Student: The target is a DUF3991 domain-containing protein from Pseudomonadota: MVARRLRISFSTSTLTRLRQMPACDTLALLATYLKPDPTYRPVKDDRSARWHLSTGRGEFEIVTTGSKWYDTRAKRGGGGAIDLAMYLLDLSFVDAVKFLMRKVERHGADHPQGIAANRR

The starting minibinder is: NPILMRYIRAYQKYDRIYRRTLRRVRRLKRAGMTGSAAYEAAVDKLEDAAEQLEYLANYIQIWINDL

Backbone model:
């Protein structure tokens, strides 16, 4: 087996934490530019917020509600950080997981001293 | 659940890719082409599909457990 293909096994708890991450936090990790829309009034859930953002792939208008997200222009939604990263950055499932884990480690979402040891 | 169904459909897509690519890898092996660029590309594609299936199966199970 050649090392040119990196096989990283993520634990179920890692995938669960990513699924549960608030979508607004995910946008902050992924966007080059992120701004809340002050004119938005939530209709169904008062936790909902609307965001204007950009990535290297373009510009988006996203409504976030907890971990859920919805692109109002494309009429397409999702249920977690992984599918949001897949969508906003045009990544495969595996590449989105790897990208998010690198971003979370850089931002020190948990205490930095213990993070690398818990990746299994 | 329409979000879960999207992940299931992604799994099915990679399962089809895996099966087709496996047949191709076996054909190239029978033809004695295990040192060729075509064989190496097919093996890489097979390994990528296998990794996608593993991760997707794990994530689909997380979704099912939460329903």
């Amino acid at each position: 087996m050649v090392a040119r293909r990196l096989r990283i096994s993520f634990s179920t708890s890692t995938l669960t934490r990513l699924r549960q991450m608030p979508a607004c936090d995910t946008l902050a990790l992924l966007a080059t530019y992120l701004k809340p829309d002050p004119t938005y009034r939530p209709v169904k859930d008062d936790r909902s917020a609307r965001w204007h953002l950009s990535t290297g792939r373009g510009e988006f208008e996203i409504v976030t509600t907890g971990s859920k997200w919805y692109d109002t222009r494309a009429k397409r939604g999702g249920g977690g950080a992984i599918d949001l990263a897949m969508y906003l950055l045009d990544l495969s499932f595996v590449d989105a997981v790897k990208f998010l884990m690198r971003k979370v480690e850089r931002h020190g979402a948990d205490h930095p001293q213990g993070i690398a040891a818990n990746r299994r | 659940n329409p979000i879960l169904m999207r992940y299931i459909r992604a799994y099915q897509k990679y399962d089809r890719i895996y099966r087709r690519t496996l047949r191709r890898v076996r054909r190239l092996k029978r033809a004695g082409m295990t040192g060729s660029a075509a064989y190496e590309a097919a093996v890489d594609k097979l390994e990528d599909a296998a990794e996608q299936l593993e991760y997707l199966a794990n994530y689909i199970q997380i979704w099912i457990n939460d329903l």

Tutor: All structures and binding effects discussed here are predicted by computer, not measured.

Student: The first step is E51Q. Glu51, on binder helix 2, lies against target Arg7 and Val94 and forms a salt bridge with Lys98. What happens?

Tutor: The predicted effect is negative, so the start remains the baseline. No reliable binding pose emerges, perhaps because a neutral amide cannot keep the salt bridge.

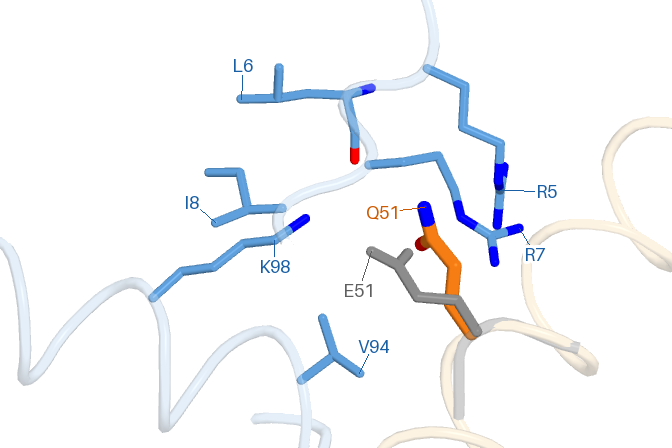
E51Q overlaid on the earlier pose, with the old side chain gray, the new one orange, and target residues including Arg7, Val94 and Lys98 blue. Dashes in these pictures mark polar contacts in a single prediction; the discussion ignores those that don't recur across predictions.

Student: What about N58I, where Asn58 on binder helix 2 rests against target Leu15?

Tutor: It is predicted to bind far better and becomes the baseline. Ile58 touches the same leucine, which probably prefers a hydrophobic neighbor to a polar amide.

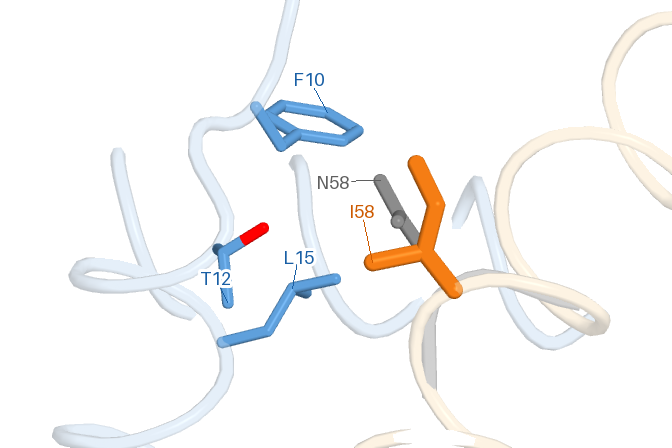
N58I beside target Phe10, Thr12 and Leu15.

Student: E51D and D66S come together on helix 2. Binder Glu51 meets target Val94 and Lys98, while binder Asp66 forms a salt bridge with target Arg19.

Tutor: The pair scores above the baseline, and both are carried forward. Asp51 pairs with target Arg5 and touches Ile8, while Ser66 hydrogen-bonds to target Arg19. Binder Tyr55 gains a hydrogen bond to the Ile8 backbone but leaves Val94, and binder Tyr7 loses one to target Asp83. Neither replacement can be credited alone.

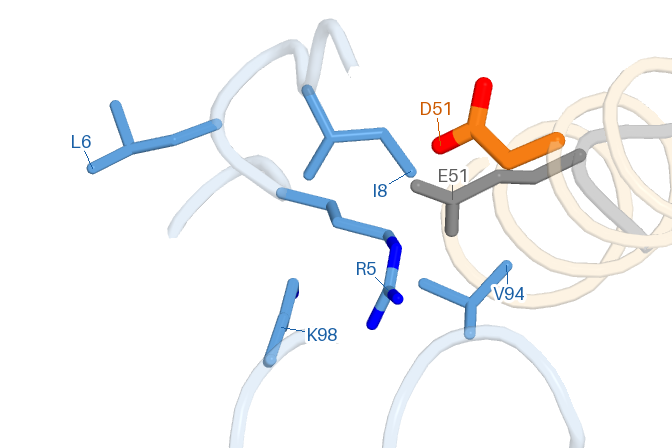
E51D among target Arg5, Ile8, Val94 and Lys98.

Student: How do Q52F and L56F fare on helix 2? Binder Gln52 hydrogen-bonds to target Ser92 and the backbone of Phe93 and Val94, and binder Leu56 leans on Phe93.

Tutor: They score far below the baseline, with no dependable pose. Lost hydrogen bonds, crowding by the rings, or both could be responsible.

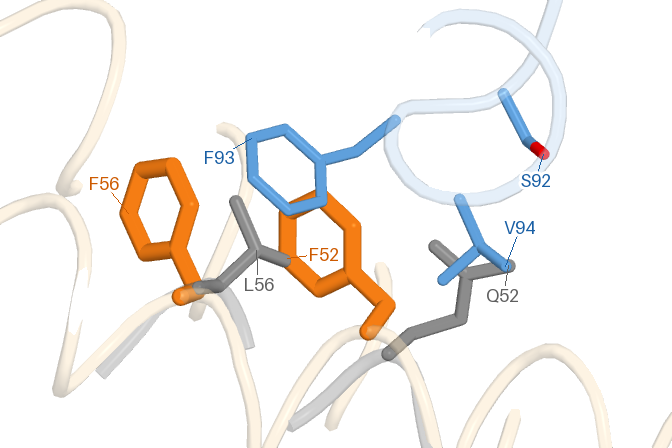
Q52F and L56F near target Ser92, Phe93 and Val94.

Student: Suppose L56F comes with Y55H instead. Binder Tyr55 hydrogen-bonds to the backbone of target Ile8 and Phe10, lying along that loop and against Phe93.

Tutor: This is predicted to be very harmful, and the binder's placement becomes uncertain. Histidine may be too short to reach the loop, though its effect cannot be separated from that of L56F.

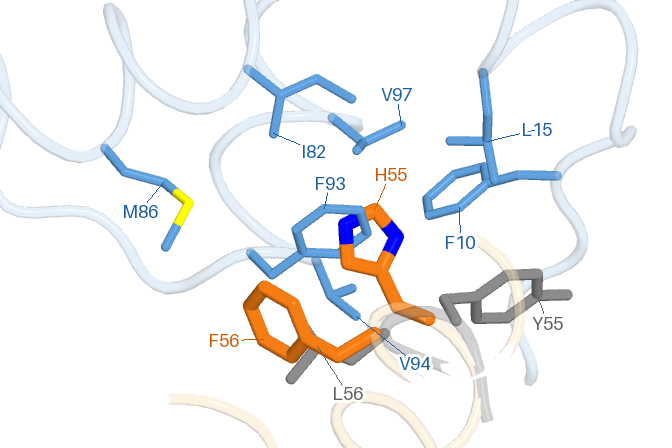
Y55H and L56F overlaid on the earlier pose, near target Phe10, Met86 and Phe93.

Student: On binder helix 1, Tyr7 contacts target Asp83 and Phe93 and hydrogen-bonds to the Asp83 backbone. What does Y7N do?

Tutor: It is predicted to bind worse. Asn7 makes no lasting target contact, and binder Asp51 loses its contact with target Ile8. The small amide probably cannot fill the ring's space.

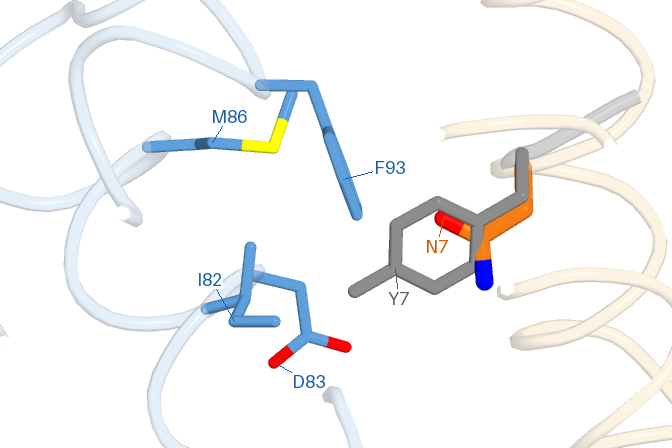
Y7N with target Ile82, Asp83, Met86 and Phe93.

Student: And Y7F, replacing that same tyrosine against target Asp83 and Phe93?

Tutor: The predicted effect is positive, and Phe7 joins the baseline. It still touches both residues without the hydrogen bond, suggesting that the ring matters and the hydroxyl is dispensable.

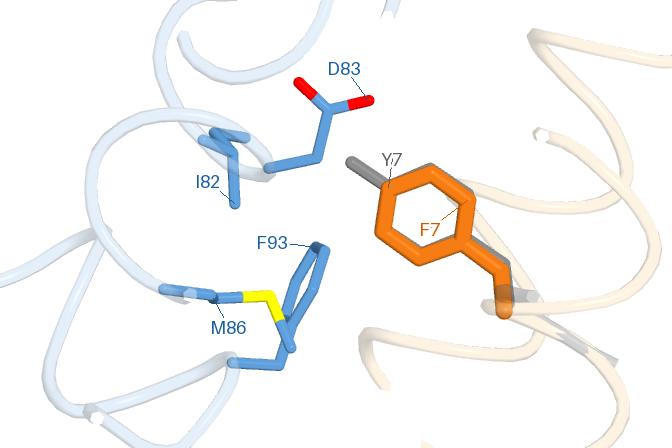
Y7F with target Ile82, Asp83, Met86 and Phe93.

Student: Next is Q52L. Binder Gln52 still hydrogen-bonds to target Ser92 and the backbone of Phe93 and Val94.

Tutor: This variant scores far below the baseline and has no convincing pose. Leucine is similar in size but its side chain cannot hydrogen-bond, so those polar links are likely important.

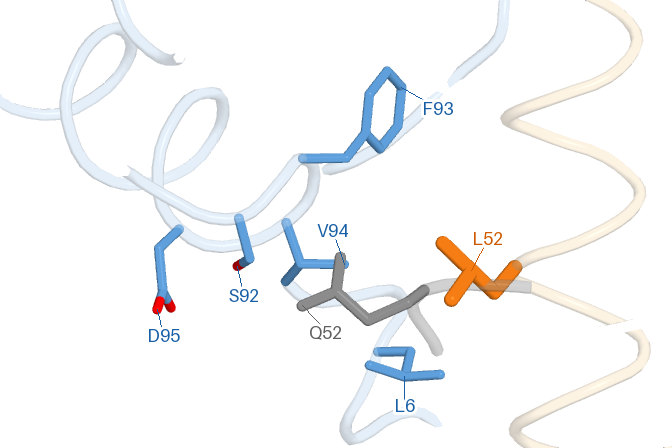
Q52L beside target Ser92, Phe93 and Val94.

Student: What of Y14L with Y59I? Tyr14 on binder helix 1 only grazes target Ser92, while Tyr59 on helix 2 sits among target Leu15, Arg19, Ile82 and Phe93.

Tutor: Together they are predicted to bind far worse, with no trustworthy placement. Tyr59's broader contacts make its loss the likelier cause, but this step does not isolate it.

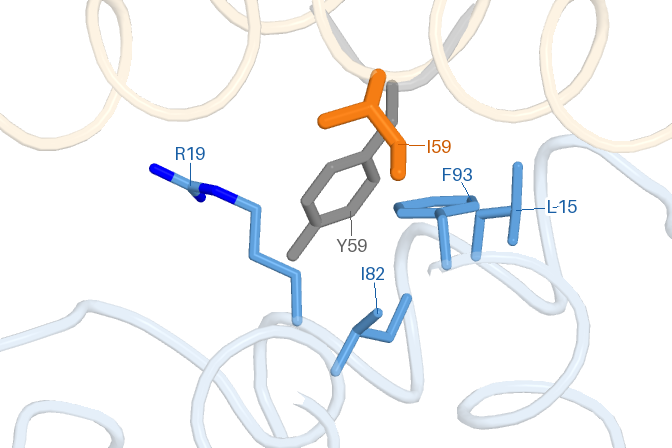
Y59I overlaid on the earlier pose, among target Leu15, Arg19, Ile82 and Phe93.

Student: How does L56F do alone, changing the binder leucine that lies against target Phe93?

Tutor: Its predicted effect is strongly negative, and the pose is unresolved. The space probably cannot take a bulkier ring. This could also account for the earlier pairs containing L56F, so they say little about Q52F or Y55H.

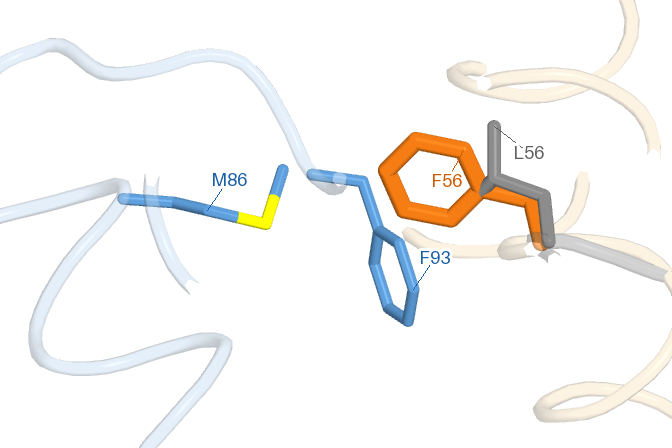
L56F overlaid on the earlier pose, beside target Met86 and Phe93.

Student: Now D51S with Y59F. In this baseline binder Asp51 touches just target Ile8, and binder Tyr59 meets target Leu15, Arg19, Ile82 and Phe93.

Tutor: The pair scores far below the baseline, without a reliable pose. Losing the carboxylate, the tyrosine hydroxyl, or both may be the cause.

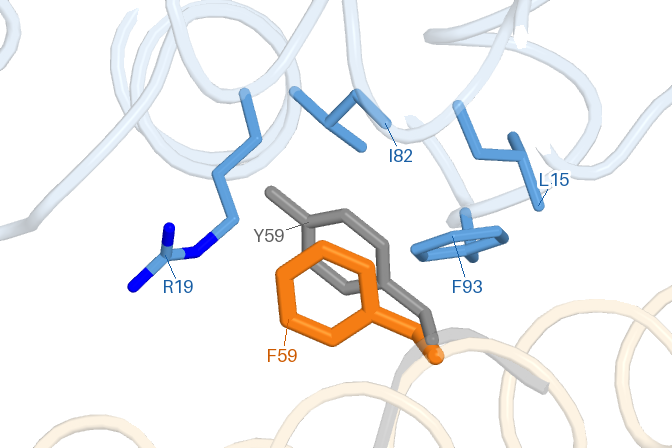
Y59F overlaid on the earlier pose, among target Leu15, Arg19, Ile82 and Phe93.

Student: Asp44 on binder helix 2 brushes target Arg5. What follows from D44N?

Tutor: It is predicted to be harmless but no help, so the baseline stays. Asn44 has no persistent target contact, suggesting that this charge contributes little.

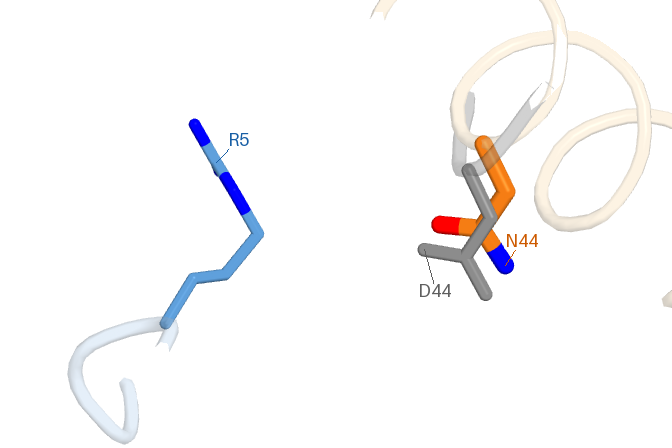
D44N near target Arg5.

Student: And E40G, where Glu40 on the same binder helix just reaches target Val2?

Tutor: It scores about level with the baseline and is not kept. Gly40 makes no consistent contact. Glycine can weaken helices, but this peripheral site seems tolerant.

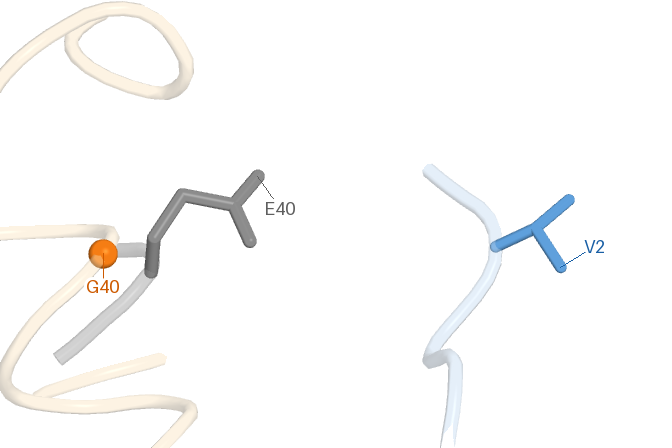
E40G near target Val2.

Student: What does Y59T do, replacing the binder ring amid target Leu15, Arg19, Ile82 and Phe93?

Tutor: Predicted binding is far worse, and no clear pose remains. Threonine is probably too small to span that largely hydrophobic patch.

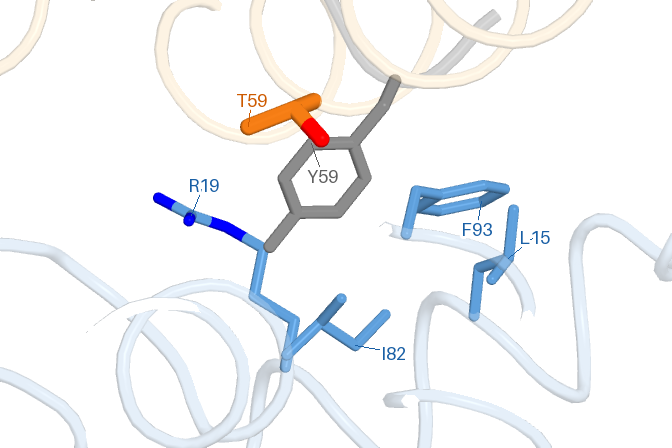
Y59T overlaid on the earlier pose, among target Leu15, Arg19, Ile82 and Phe93.

Student: How about D51I, at the binder aspartate touching target Ile8?

Tutor: That is predicted to be very harmful. Ile51 touches target Arg5, Ile8 and Val94, so packing does not explain the drop. Removing a negative charge near the target's basic residues might, which would also fit E51Q and the pair containing D51S.

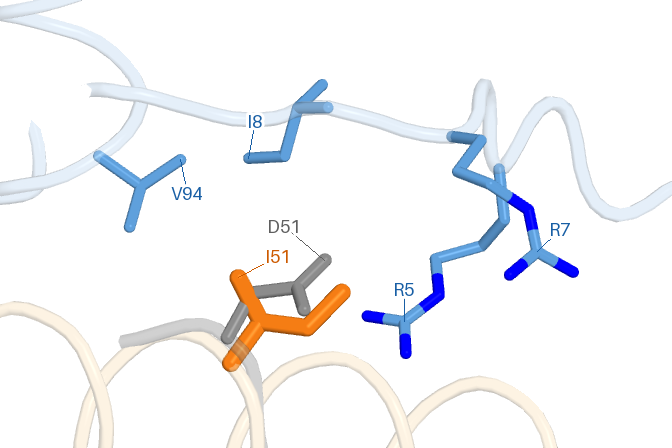
D51I among target Arg5, Arg7, Ile8 and Val94.

Student: I3L and R6M change helix 1. Binder Ile3 covers target Gly78 and Gly79. Binder Arg6 lies against the similarly charged target Arg76 and hydrogen-bonds to the Gly77 backbone.

Tutor: They score far below the baseline and are dropped. Leu3 retains only Gly78, Met6 shifts to target Asp83, and binder Glu47 gains a salt bridge with target Arg5. A looser hold on the glycine stretch may outweigh any relief of repulsion, though neither replacement is isolated.

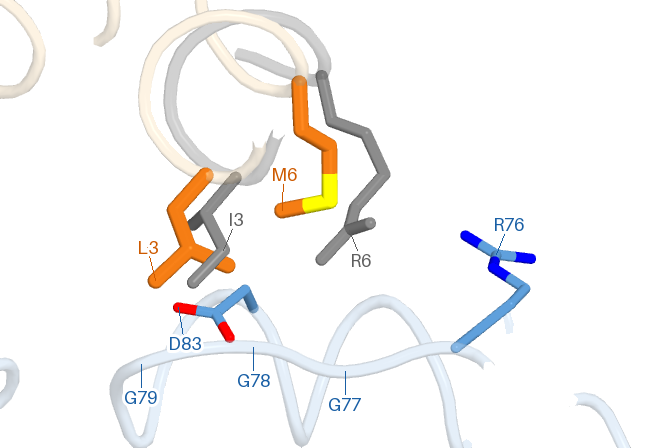
I3L and R6M near target Arg76, Gly77, Gly78, Gly79 and Asp83.

Student: Which design ranks highest overall?

Tutor: The one carrying Y7F, E51D, N58I and D66S, which has a confidently modelled interface and is predicted to bind far better than the start: NPILMRFIRAYQKYDRIYRRTLRRVRRLKRAGMTGSAAYEAAVDKLEDAADQLEYLAIYIQIWINSL

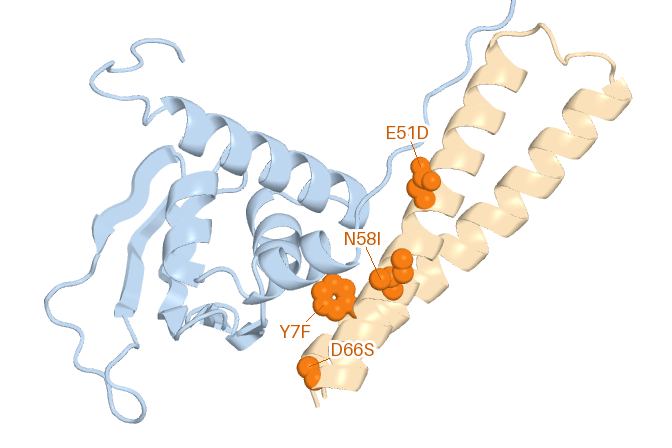
The final complex, with the target pale blue, the binder pale orange, and side chains that differ from the start as orange spheres.

Student: So what does this target want from a binder?

Tutor: The predictions favor hydrophobic packing with closely matched shapes: binder Ile58 on target Leu15, and binder Phe7, Leu56 and Tyr59 around target Phe93. They also favor a hydrogen-bonding glutamine at binder position 52 and an acidic side chain at 51. Binder Tyr55, Ile3 and Arg6 appear worth keeping for their backbone contacts, and Ser66 fits beside target Arg19, though that evidence comes only from paired replacements.

In the binder, the predictions argue against small polar residues at 7 or 59, phenylalanine at 56, leucine at 52, and losing the charge at 51. The replacements at peripheral positions 40 and 44 make little predicted difference.